User: A phenylalanine, with an aspartate next to it, sits in a helix of the target, acyl carrier protein from Pseudonocardia. The binder is an antibody Fv.

The target sequence is MTEPETSALVTIIGKSMGYVLALPPLAPTDDFFGAGGDSGRAMQILSELVVRYGPDDSALAERLHEELVLAMFDDGTPEALAVVIGRY

The starting design is VH: QVQLVQSGAEMKKPGSSVKVSCKASGGTSRVVIYDWVRQAPGQGLEWMGGIFGRSGVTKYAEKFQGRLTITADRATNTAYMELSSLRFEDTAIYYCARIELKSPRLQLSEYWGQGTLVTVSS VL: DIVMTQSPLSLPVTPGEPASISCRSNQSLPDYNGIIFLNWYLQRPGQSPQVLIYFASKRFPGVPDRFSGSGSGTDFTLKISRVEAEDVGVYYCMQAFKFPPTFGPGTKVDIK

Here is the predicted structure of the unmutated complex.
């Protein structure tokens, strides 16, 4: 994934996180749980990201979903999730 | 395997504070969560709060907000809880739990400390 | 907060017989591709709780095959196919779907 594509994705994820929390878009380094998120909303966001930006191959999409879950609970920021998606 | 060892029992006066430690031996997971759960005599389990993530995001049950502080020291692999303004009804066994997530298939590991009895009495 | 209830609250058992414990939530706990934030715990007398089942139906490693979890939405069940003496204790369900995580009131399983 190129740098412009990653930057756009970071912005999109931040908007999605803000939306589900009824907040302005989260900054690239704002932690979703720190901003008031919970596991249910986190899983909603991750499922949507896999559908929209994930690979067509079902095994790779499952791997992406698992890595996004780990990233969310490790460093749940728009920037961190964009990096994970970019590997796929 | 991970073993969690908590600090020893405490006898406290109303209005004081208590700090309980939870030291983990072992554990290599990238994703680690520490939860604190208490159990009053003859009662069920009550989640108090937790700490997780690289930045140490904390969450507290509403009834403990303002009285409970949870911290973690990654260098010593130890989590702490501190409960202030103790009341008689805070008499309970305080447990720490460590939750780990691993890939592939989101393997979950969960370990519980032995518990720490905190008795609040005059 | 999501309220968790359990039925029965007390369950006398005979070793070798099956046992079933019901857990209900007052809000639906969605299924995210096999991930349901519903766990089951056993607390044996004088011991710390230990996890038996996570994600509603997955046995924690080392937990015997006689334990199984099932359910969806608001209704969840823990089954013990053949109760053994070591299964005595209090069983709790717990949701981690929304903060704060909440436990059911517990089901005390004891030998008749």
């Amino acid at each position: 994934m190129t740098e412009p594509e990653t930057s756009a994705l970071v912005t999109i994820i931040g908007k999605s996180m803000g939306y589900v929390l009824a907040l302005p878009p989260l900054a690239p380094t704002d932690d979703f749980f720190g901003a008031g998120g919970d596991s249910g909303r986190a899983m909603q966001i991750l499922s949507e990201l896999v559908v929209r930006y994930g690979p067509d191959d079902s095994a790779l999409a499952e791997r992406l979903h698992e890595e996004l879950v780990l990233a969310m609970f490790d460093d749940g920021t728009p920037e961190a999730l964009a990096v994970v998606i970019g590997r796929y | 395997q991970v073993q969690l060892v908590q600090s020893g029992a405490e006898m406290k006066k109303p209005g004081s504070s208590v700090k309980v430690s939870c030291k983990a031996s072992g554990g290599t997971s990238r994703v680690v969560i520490y939860d604190w759960v208490r159990q009053a005599p003859g009662q069920g389990l009550e989640w108090m709060g937790g700490i997780f993530g690289r930045s140490g995001v904390t969450k507290y049950a509403e009834k403990f907000q303002g009285r409970l502080t949870i911290t973690a020291d990654r260098a010593t692999n130890t989590a702490y809880m501190e409960l202030s303004s103790l009341r008689f009804e805070d008499t309970a066994i305080y447990y720490c739990a460590r939750i780990e997530l691993k890939s592939p298939r989101l393997q979950l590991s969960e370990y519980w400390g032995q518990g720490t009895l905190v008795t609040v009495s005059s | 907060d999501i309220v968790m209830t359990q039925s029965p609250l007390s369950l006398p058992v005979t070793p070798g017989e099956p046992a079933s414990i019901s857990c209900r939530s007052n809000q639906s706990l969605p299924d995210y591709n096999g991930i349901i934030f519903l766990n089951w715990y056993l607390q044996r007398p004088g011991q710390s709780p230990q996890v038996l089942i996570y994600f509603a139906s997955k046995r924690f490693p080392g937990v015997p095959d006689r334990f199984s979890g099932s359910g969806s939405g608001t209704d969840f069940t823990l089954k013990i196919s053949r109760v053994e003496a070591e299964d005595v204790g209090v069983y709790y369900c717990m949701q981690a779907f929304k903060f704060p995580p909440t436990f059911g009131p517990g089901t005390k399983v004891d030998i008749k």

How should I read its variants?

Advisor: All structures and binding effects here come from computation, with no experiment behind them. HC and LC mark the antibody's heavy and light chains, each numbered sequentially, and other residues are the target's. Each variant is built on and compared with the working design, the best so far.

User: HC R54 in CDR-H2 forms a salt bridge and backbone hydrogen bond with D74, while HC L106 in CDR-H3 packs against E66, V69 and L70. Would HC R54->F + HC L106->Q impair recognition?

Advisor: Yes, predicted recognition is severely impaired. The phenylalanine keeps the backbone bond and meets D75, but cannot pair charges. The glutamine only grazes E67 and L70. Either loss could be responsible.

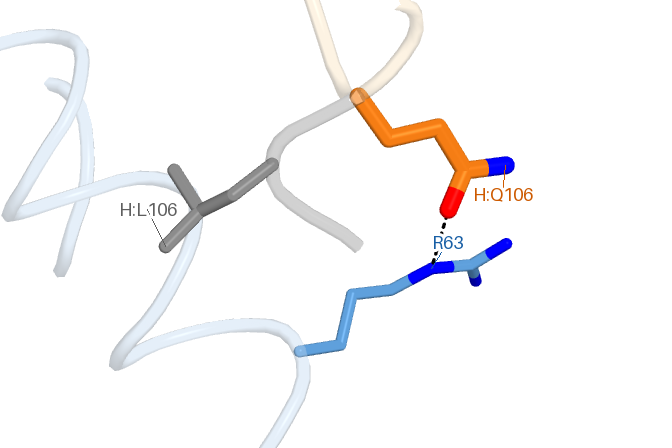
HC L106->Q near target R63, with the old side chain gray, the new one orange and target residues blue. Throughout, dashed lines are the polar contacts of just the one model drawn; some don't hold up in repeat predictions, and the text doesn't count them.

User: Neither HC G56 in CDR-H2 nor LC N33 in CDR-L1 has a steady contact. Is HC G56->Q + LC N33->F likely to hurt the interaction?

Advisor: No, it should help, and this becomes the working design. LC F33 lies against S47, V50 and H65, while HC Q56 makes no lasting contact. HC R54 gains a salt bridge to D75, and LC Y32 loses its hydrogen bond to G40. Extra surface buried by the ring is a plausible reason, though neither mutation is tested alone.

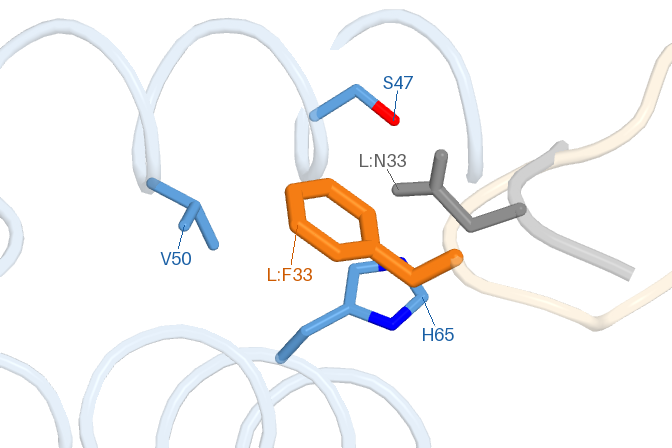
LC N33->F with target S47, V50 and H65.

User: LC F37 in CDR-L1 rests on S39 and M43, and HC L106 on E66, V69 and L70. True or false: HC L106->R + LC F37->Q binds less tightly.

Advisor: True, predicted binding is far weaker, and no reliable pose emerges. Making two hydrophobic contacts polar may be the cause, but their effects cannot be separated.

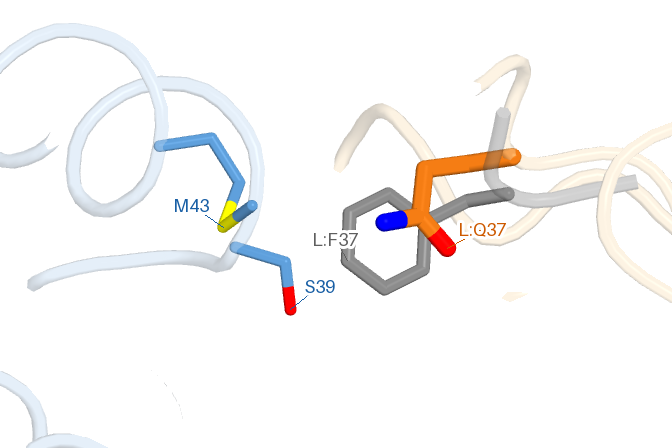
LC F37->Q with target S39 and M43.

User: HC G53 in CDR-H2 just brushes F73 and D74. Suppose I claim that HC G53->R impairs recognition.

Advisor: Not so; predicted recognition improves, and the mutation joins the working design. The arginine has no steady contact. LC F37 now reaches F73, while HC R54 loses its backbone bond to D74 and its bridge to D75. Positive charge near an acidic patch might help, but the contacts do not explain the gain.

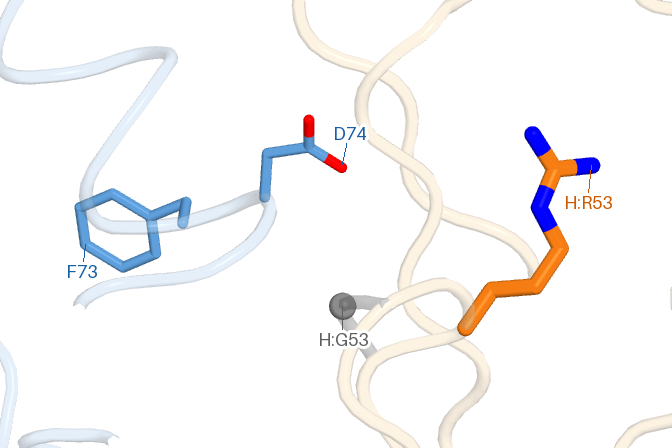
HC G53->R with target F73 and D74.

User: HC R105 in CDR-H3 hydrogen-bonds to E66 through its backbone. Does HC R105->K hurt the interaction?

Advisor: No, it probably stays the same, so the working design is unchanged. Lysine keeps both the bond and the positive charge, which likely makes it an easy substitute.

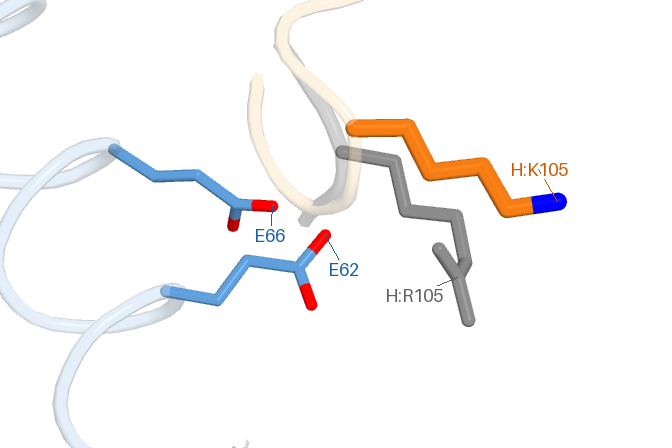
HC R105->K with target E62 and E66.

User: HC S55 in CDR-H2 lightly touches D31, D74 and D75, and the backbone of LC A96 in CDR-L3 hydrogen-bonds to S39. True or false: HC S55->T + LC A96->T weakens binding.

Advisor: True, it is predicted to bind much less tightly. The complex cannot be placed with confidence. A branched threonine might crowd either spot, but that is a guess.

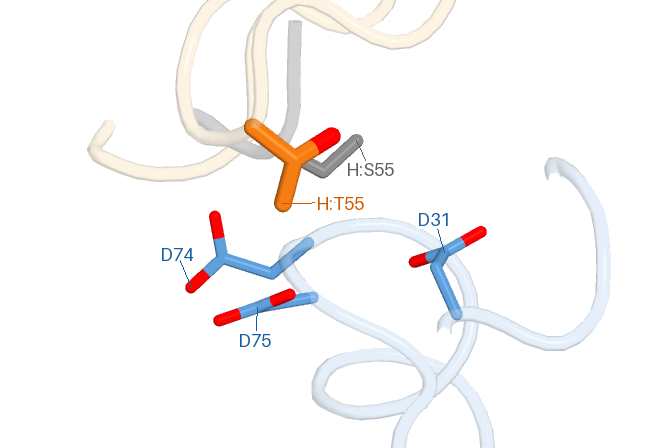
HC S55->T with target D31, D74 and D75.

User: HC L106 still covers E66, V69 and L70, and LC F37 touches S39, M43 and F73. HC L106->A + LC F37->Y would impair recognition. True?

Advisor: True, modelled recognition falls sharply. Alanine hardly reaches the leucine's partners, and tyrosine keeps S39 and M43 but loses F73. Thinner hydrophobic packing at either position could account for it.

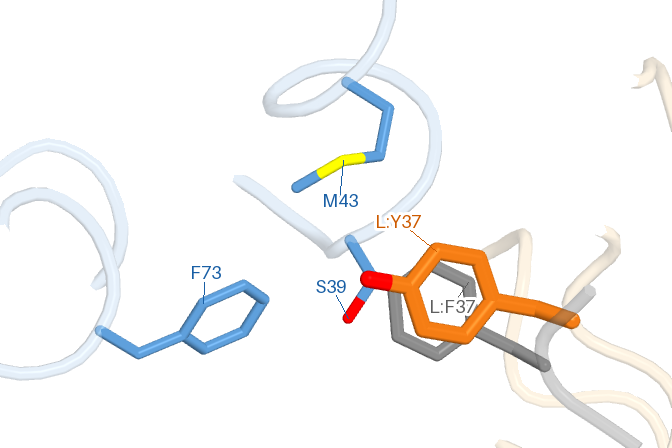
LC F37->Y with target S39, M43 and F73.

User: HC V32 in CDR-H1 has no steady contact. Is HC V32->T likely to hurt?

Advisor: No, the predicted interaction is about the same, and the mutation is not kept. Threonine also stays off the target, though HC L101 shifts from F73 to L70. Its valine-like shape probably makes it tolerable.

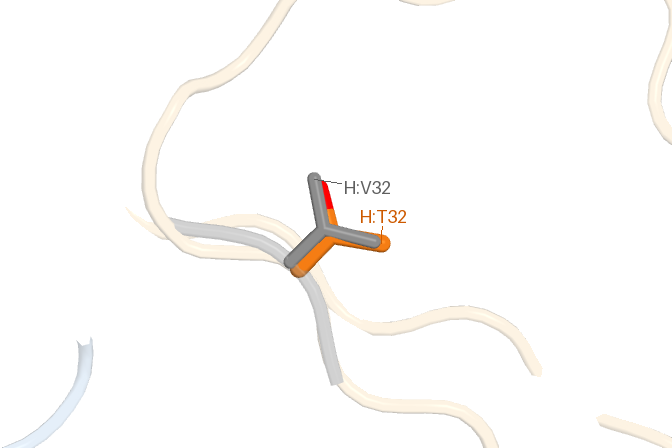
HC V32->T, with no target residue close enough to draw.

User: HC F52 in CDR-H2 packs against F33 and F73, and HC L106 against E66, V69 and L70. True or false: HC F52->L + HC L106->E binds less tightly.

Advisor: True, expected binding is far weaker, with no trustworthy pose. Glutamate would bring negative charge near E66 and E67, while leucine gives up an aromatic ring. Both may contribute.

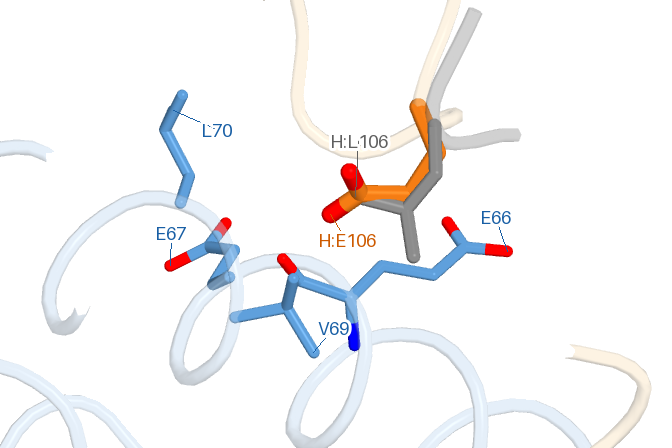
HC L106->E with target E66, E67, V69 and L70.

User: LC Y32 in CDR-L1 lies against M43 and Q44. Would LC Y32->E impair recognition?

Advisor: Yes, predicted recognition is badly impaired, and the model settles on no dependable pose. A broad ring can cover methionine, whereas a charged carboxylate prefers water, which probably explains the loss.

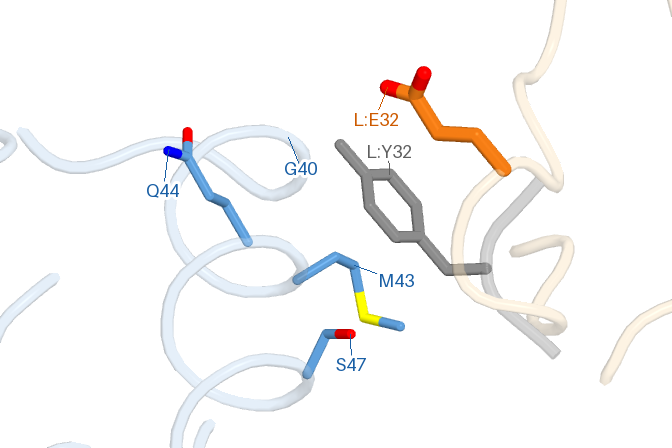
LC Y32->E with target G40, M43, Q44 and S47.

User: HC V57 in CDR-H2 contacts D31, F33 and G34, and HC F52 touches F33 and F73. Does HC F52->M + HC V57->Y hurt the interaction?

Advisor: Yes, it likely does. Methionine keeps F33 but loses F73, and tyrosine keeps D31 and G34 but loses F33. Hydrogen bonds from HC K59 to F33 and HC S103 to E67 disappear, as does LC F37's contact with F73. The fit around both target rings seems to loosen.

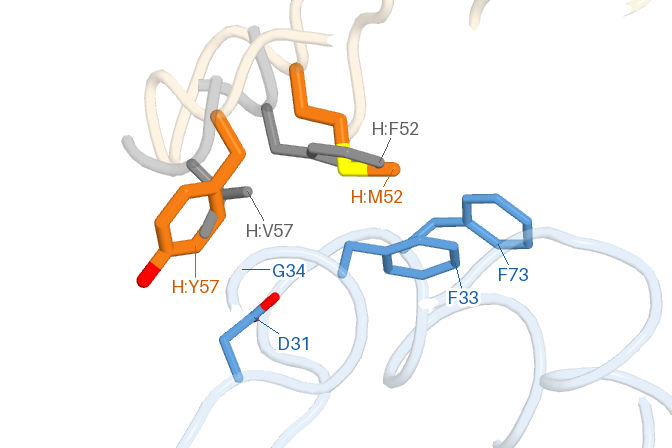
HC F52->M + HC V57->Y with target D31, F33, G34 and F73.

User: LC P30 in CDR-L1 and LC P101 in CDR-L3 make no steady contacts. True or false: LC P30->R + LC P101->N weakens binding.

Advisor: False; computed binding is roughly equal, so the working design stands. Neither new residue engages the target. HC K59 and LC F99 gain packing on F33, LC D31 replaces LC Y32 on M43, and LC F37 leaves S39 and F73. These shifts may cancel out.

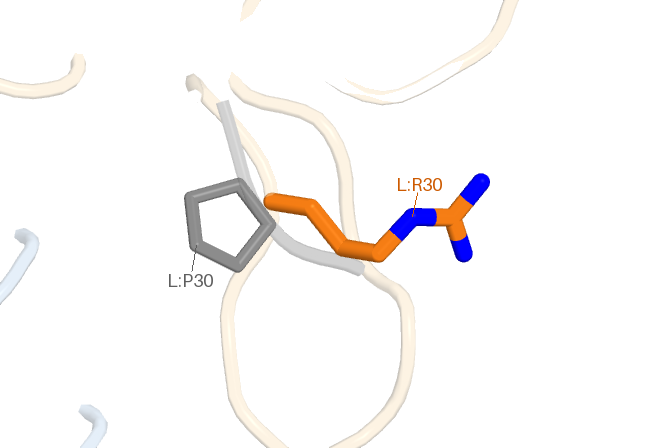
LC P30->R, with no target residue within drawing range.

User: HC R54 packs against D74 and forms a salt bridge with it. HC R54->L would impair recognition. True?

Advisor: True, the predicted loss is large. Leucine still touches D74 but cannot pair with its charge, and HC S103 loses its bond to E67. With only one mutation, this suggests that the charge pairing matters beyond simple contact.

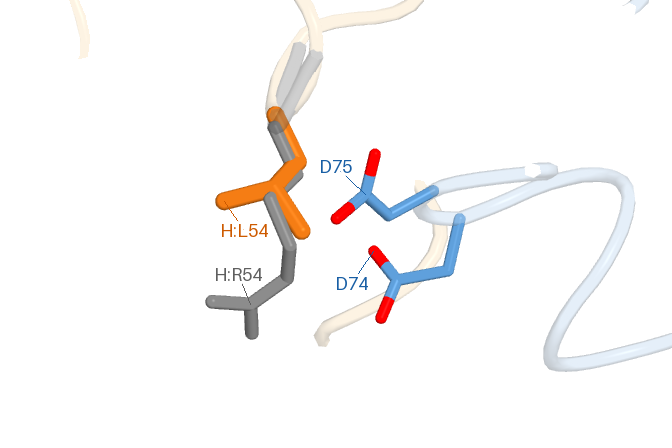
HC R54->L with target D74 and D75.

User: HC F52 spans F33 and F73. Is HC F52->Q likely to hurt?

Advisor: Yes, the interaction is expected to weaken. Glutamine hydrogen-bonds to the backbone of F73 and D74, but the ring packing goes, along with the bonds from HC K59 to F33 and HC S103 to E67. New polar bonds apparently do not make up for the aromatic fit.

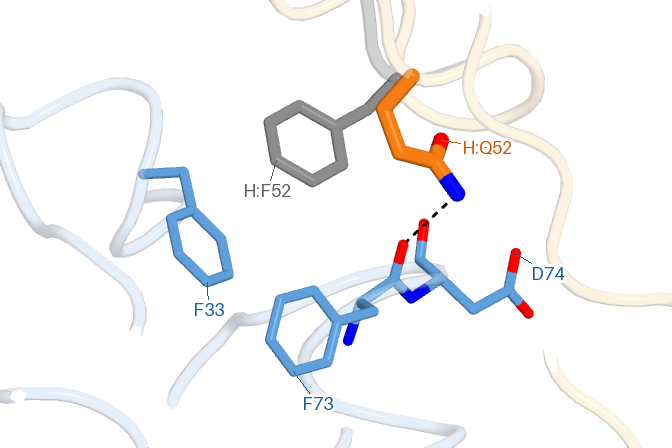
HC F52->Q with target F33, F73 and D74.

User: HC R54 pairs with D74, and HC S55 skims D31, D74 and D75. True or false: HC R54->N + HC S55->A binds less tightly.

Advisor: True, predicted binding drops steeply. Asparagine only grazes F73 and D74, alanine only grazes D74, and HC K59 loses its bond to F33. The missing salt bridge fits the other replacements of HC R54, though the alanine may contribute.

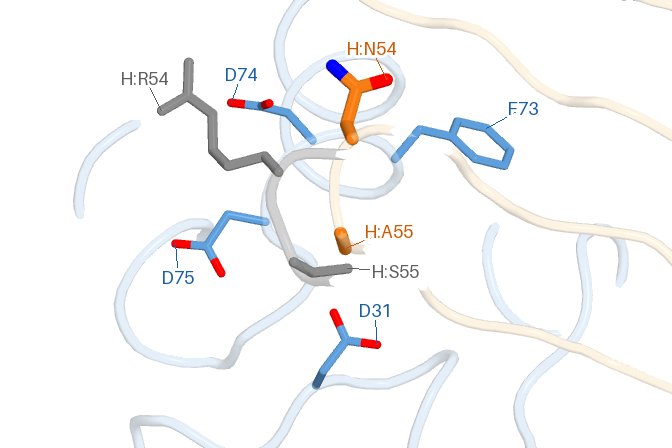
HC R54->N + HC S55->A with target D31, F73, D74 and D75.

User: HC R30 in CDR-H1 also packs against D74 and forms a salt bridge with it. Would HC R30->Y impair recognition?

Advisor: No, predicted recognition stays steady, and the working design is retained. Tyrosine makes only glancing contact with D74. This second bridge appears dispensable, perhaps because HC R54 already pairs with that aspartate.

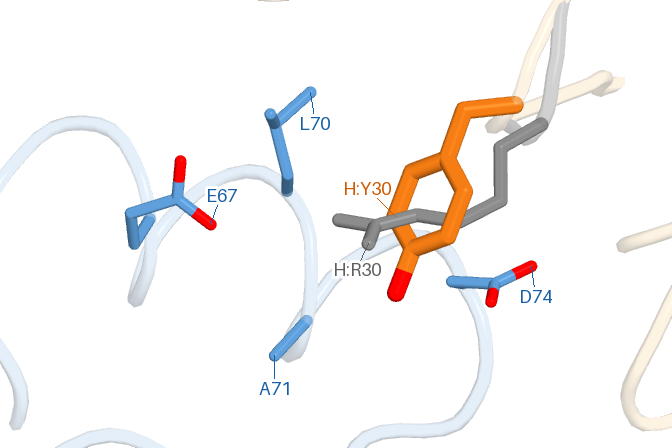
HC R30->Y with target E67, L70, A71 and D74.

User: HC K59 in CDR-H2 hydrogen-bonds to the backbone of F33 and G37. Does HC K59->H hurt the interaction?

Advisor: Yes, it likely does. Histidine keeps the bond to F33 and packs against it, but loses G37. Lysine's longer reach and charged tip probably serve both backbone carbonyls better.

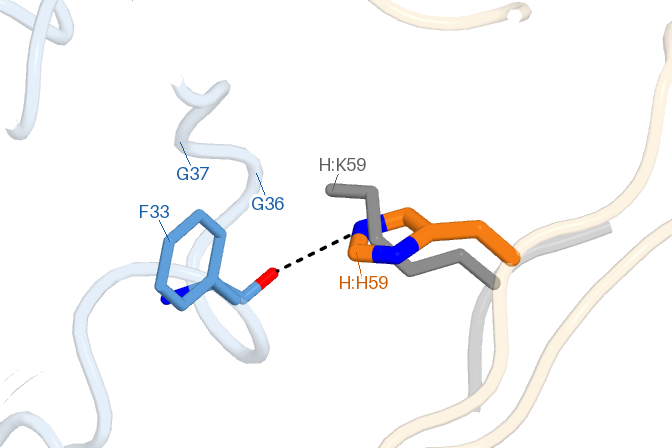
HC K59->H with target F33, G36 and G37.

User: HC L101 in CDR-H3 rests on F73. True or false: HC L101->V binds less tightly.

Advisor: True, predicted binding is weaker. Valine contacts L70 instead, and its shorter side chain may fill the space less well. The switch of partner alone is not an explanation, since HC V32->T causes it too at no evident cost.

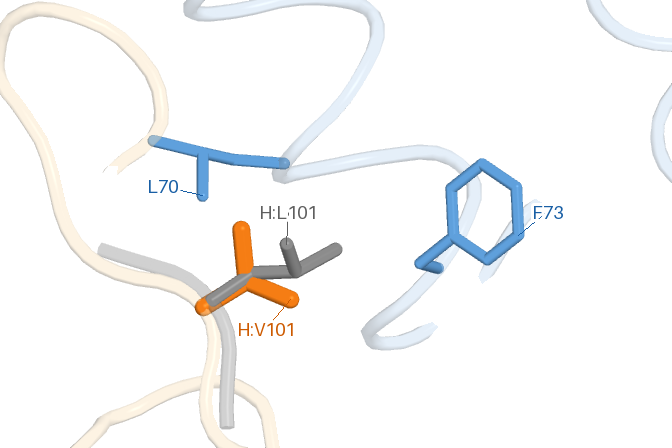
HC L101->V with target L70 and F73.

User: Which design is best overall, and what does this target want?

Advisor: The best carries HC G53->R + HC G56->Q + LC N33->F. It is predicted to bind better than the start, with moderate confidence in its interface.

Its sequence is VH: QVQLVQSGAEMKKPGSSVKVSCKASGGTSRVVIYDWVRQAPGQGLEWMGGIFRRSQVTKYAEKFQGRLTITADRATNTAYMELSSLRFEDTAIYYCARIELKSPRLQLSEYWGQGTLVTVSS VL: DIVMTQSPLSLPVTPGEPASISCRSNQSLPDYFGIIFLNWYLQRPGQSPQVLIYFASKRFPGVPDRFSGSGSGTDFTLKISRVEAEDVGVYYCMQAFKFPPTFGPGTKVDIK

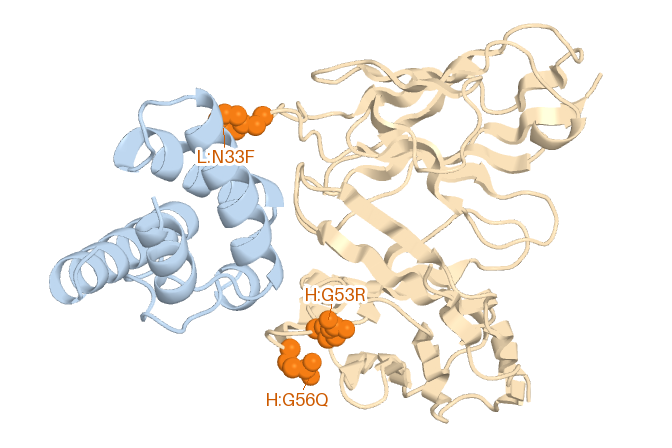
The whole final complex, with the target pale blue, the binder pale orange and side chains that differ from the start as orange spheres.

The predictions favor hydrophobic packing supported by well-placed positive charges. They want an aromatic ring at HC F52 against F33 and F73, another at LC Y32 over M43 and Q44, and leucine at HC L101. Arginine suits HC R54 opposite D74, and lysine suits HC K59 at the backbone of F33 and G37. HC R53 helps without a steady contact.

Hydrophobic side chains also seem preferred at HC L106, against V69 and L70, and at LC F37, against M43 and F73, although those positions change only in pairs. The same caution applies to LC F33, which finally rests on H65. HC R30, HC V32 and HC R105 tolerate the replacements tried.

The predictions argue against removing the charge of HC R54, shortening the hydrophobic contacts, or swapping the interface's rings for polar or acidic side chains.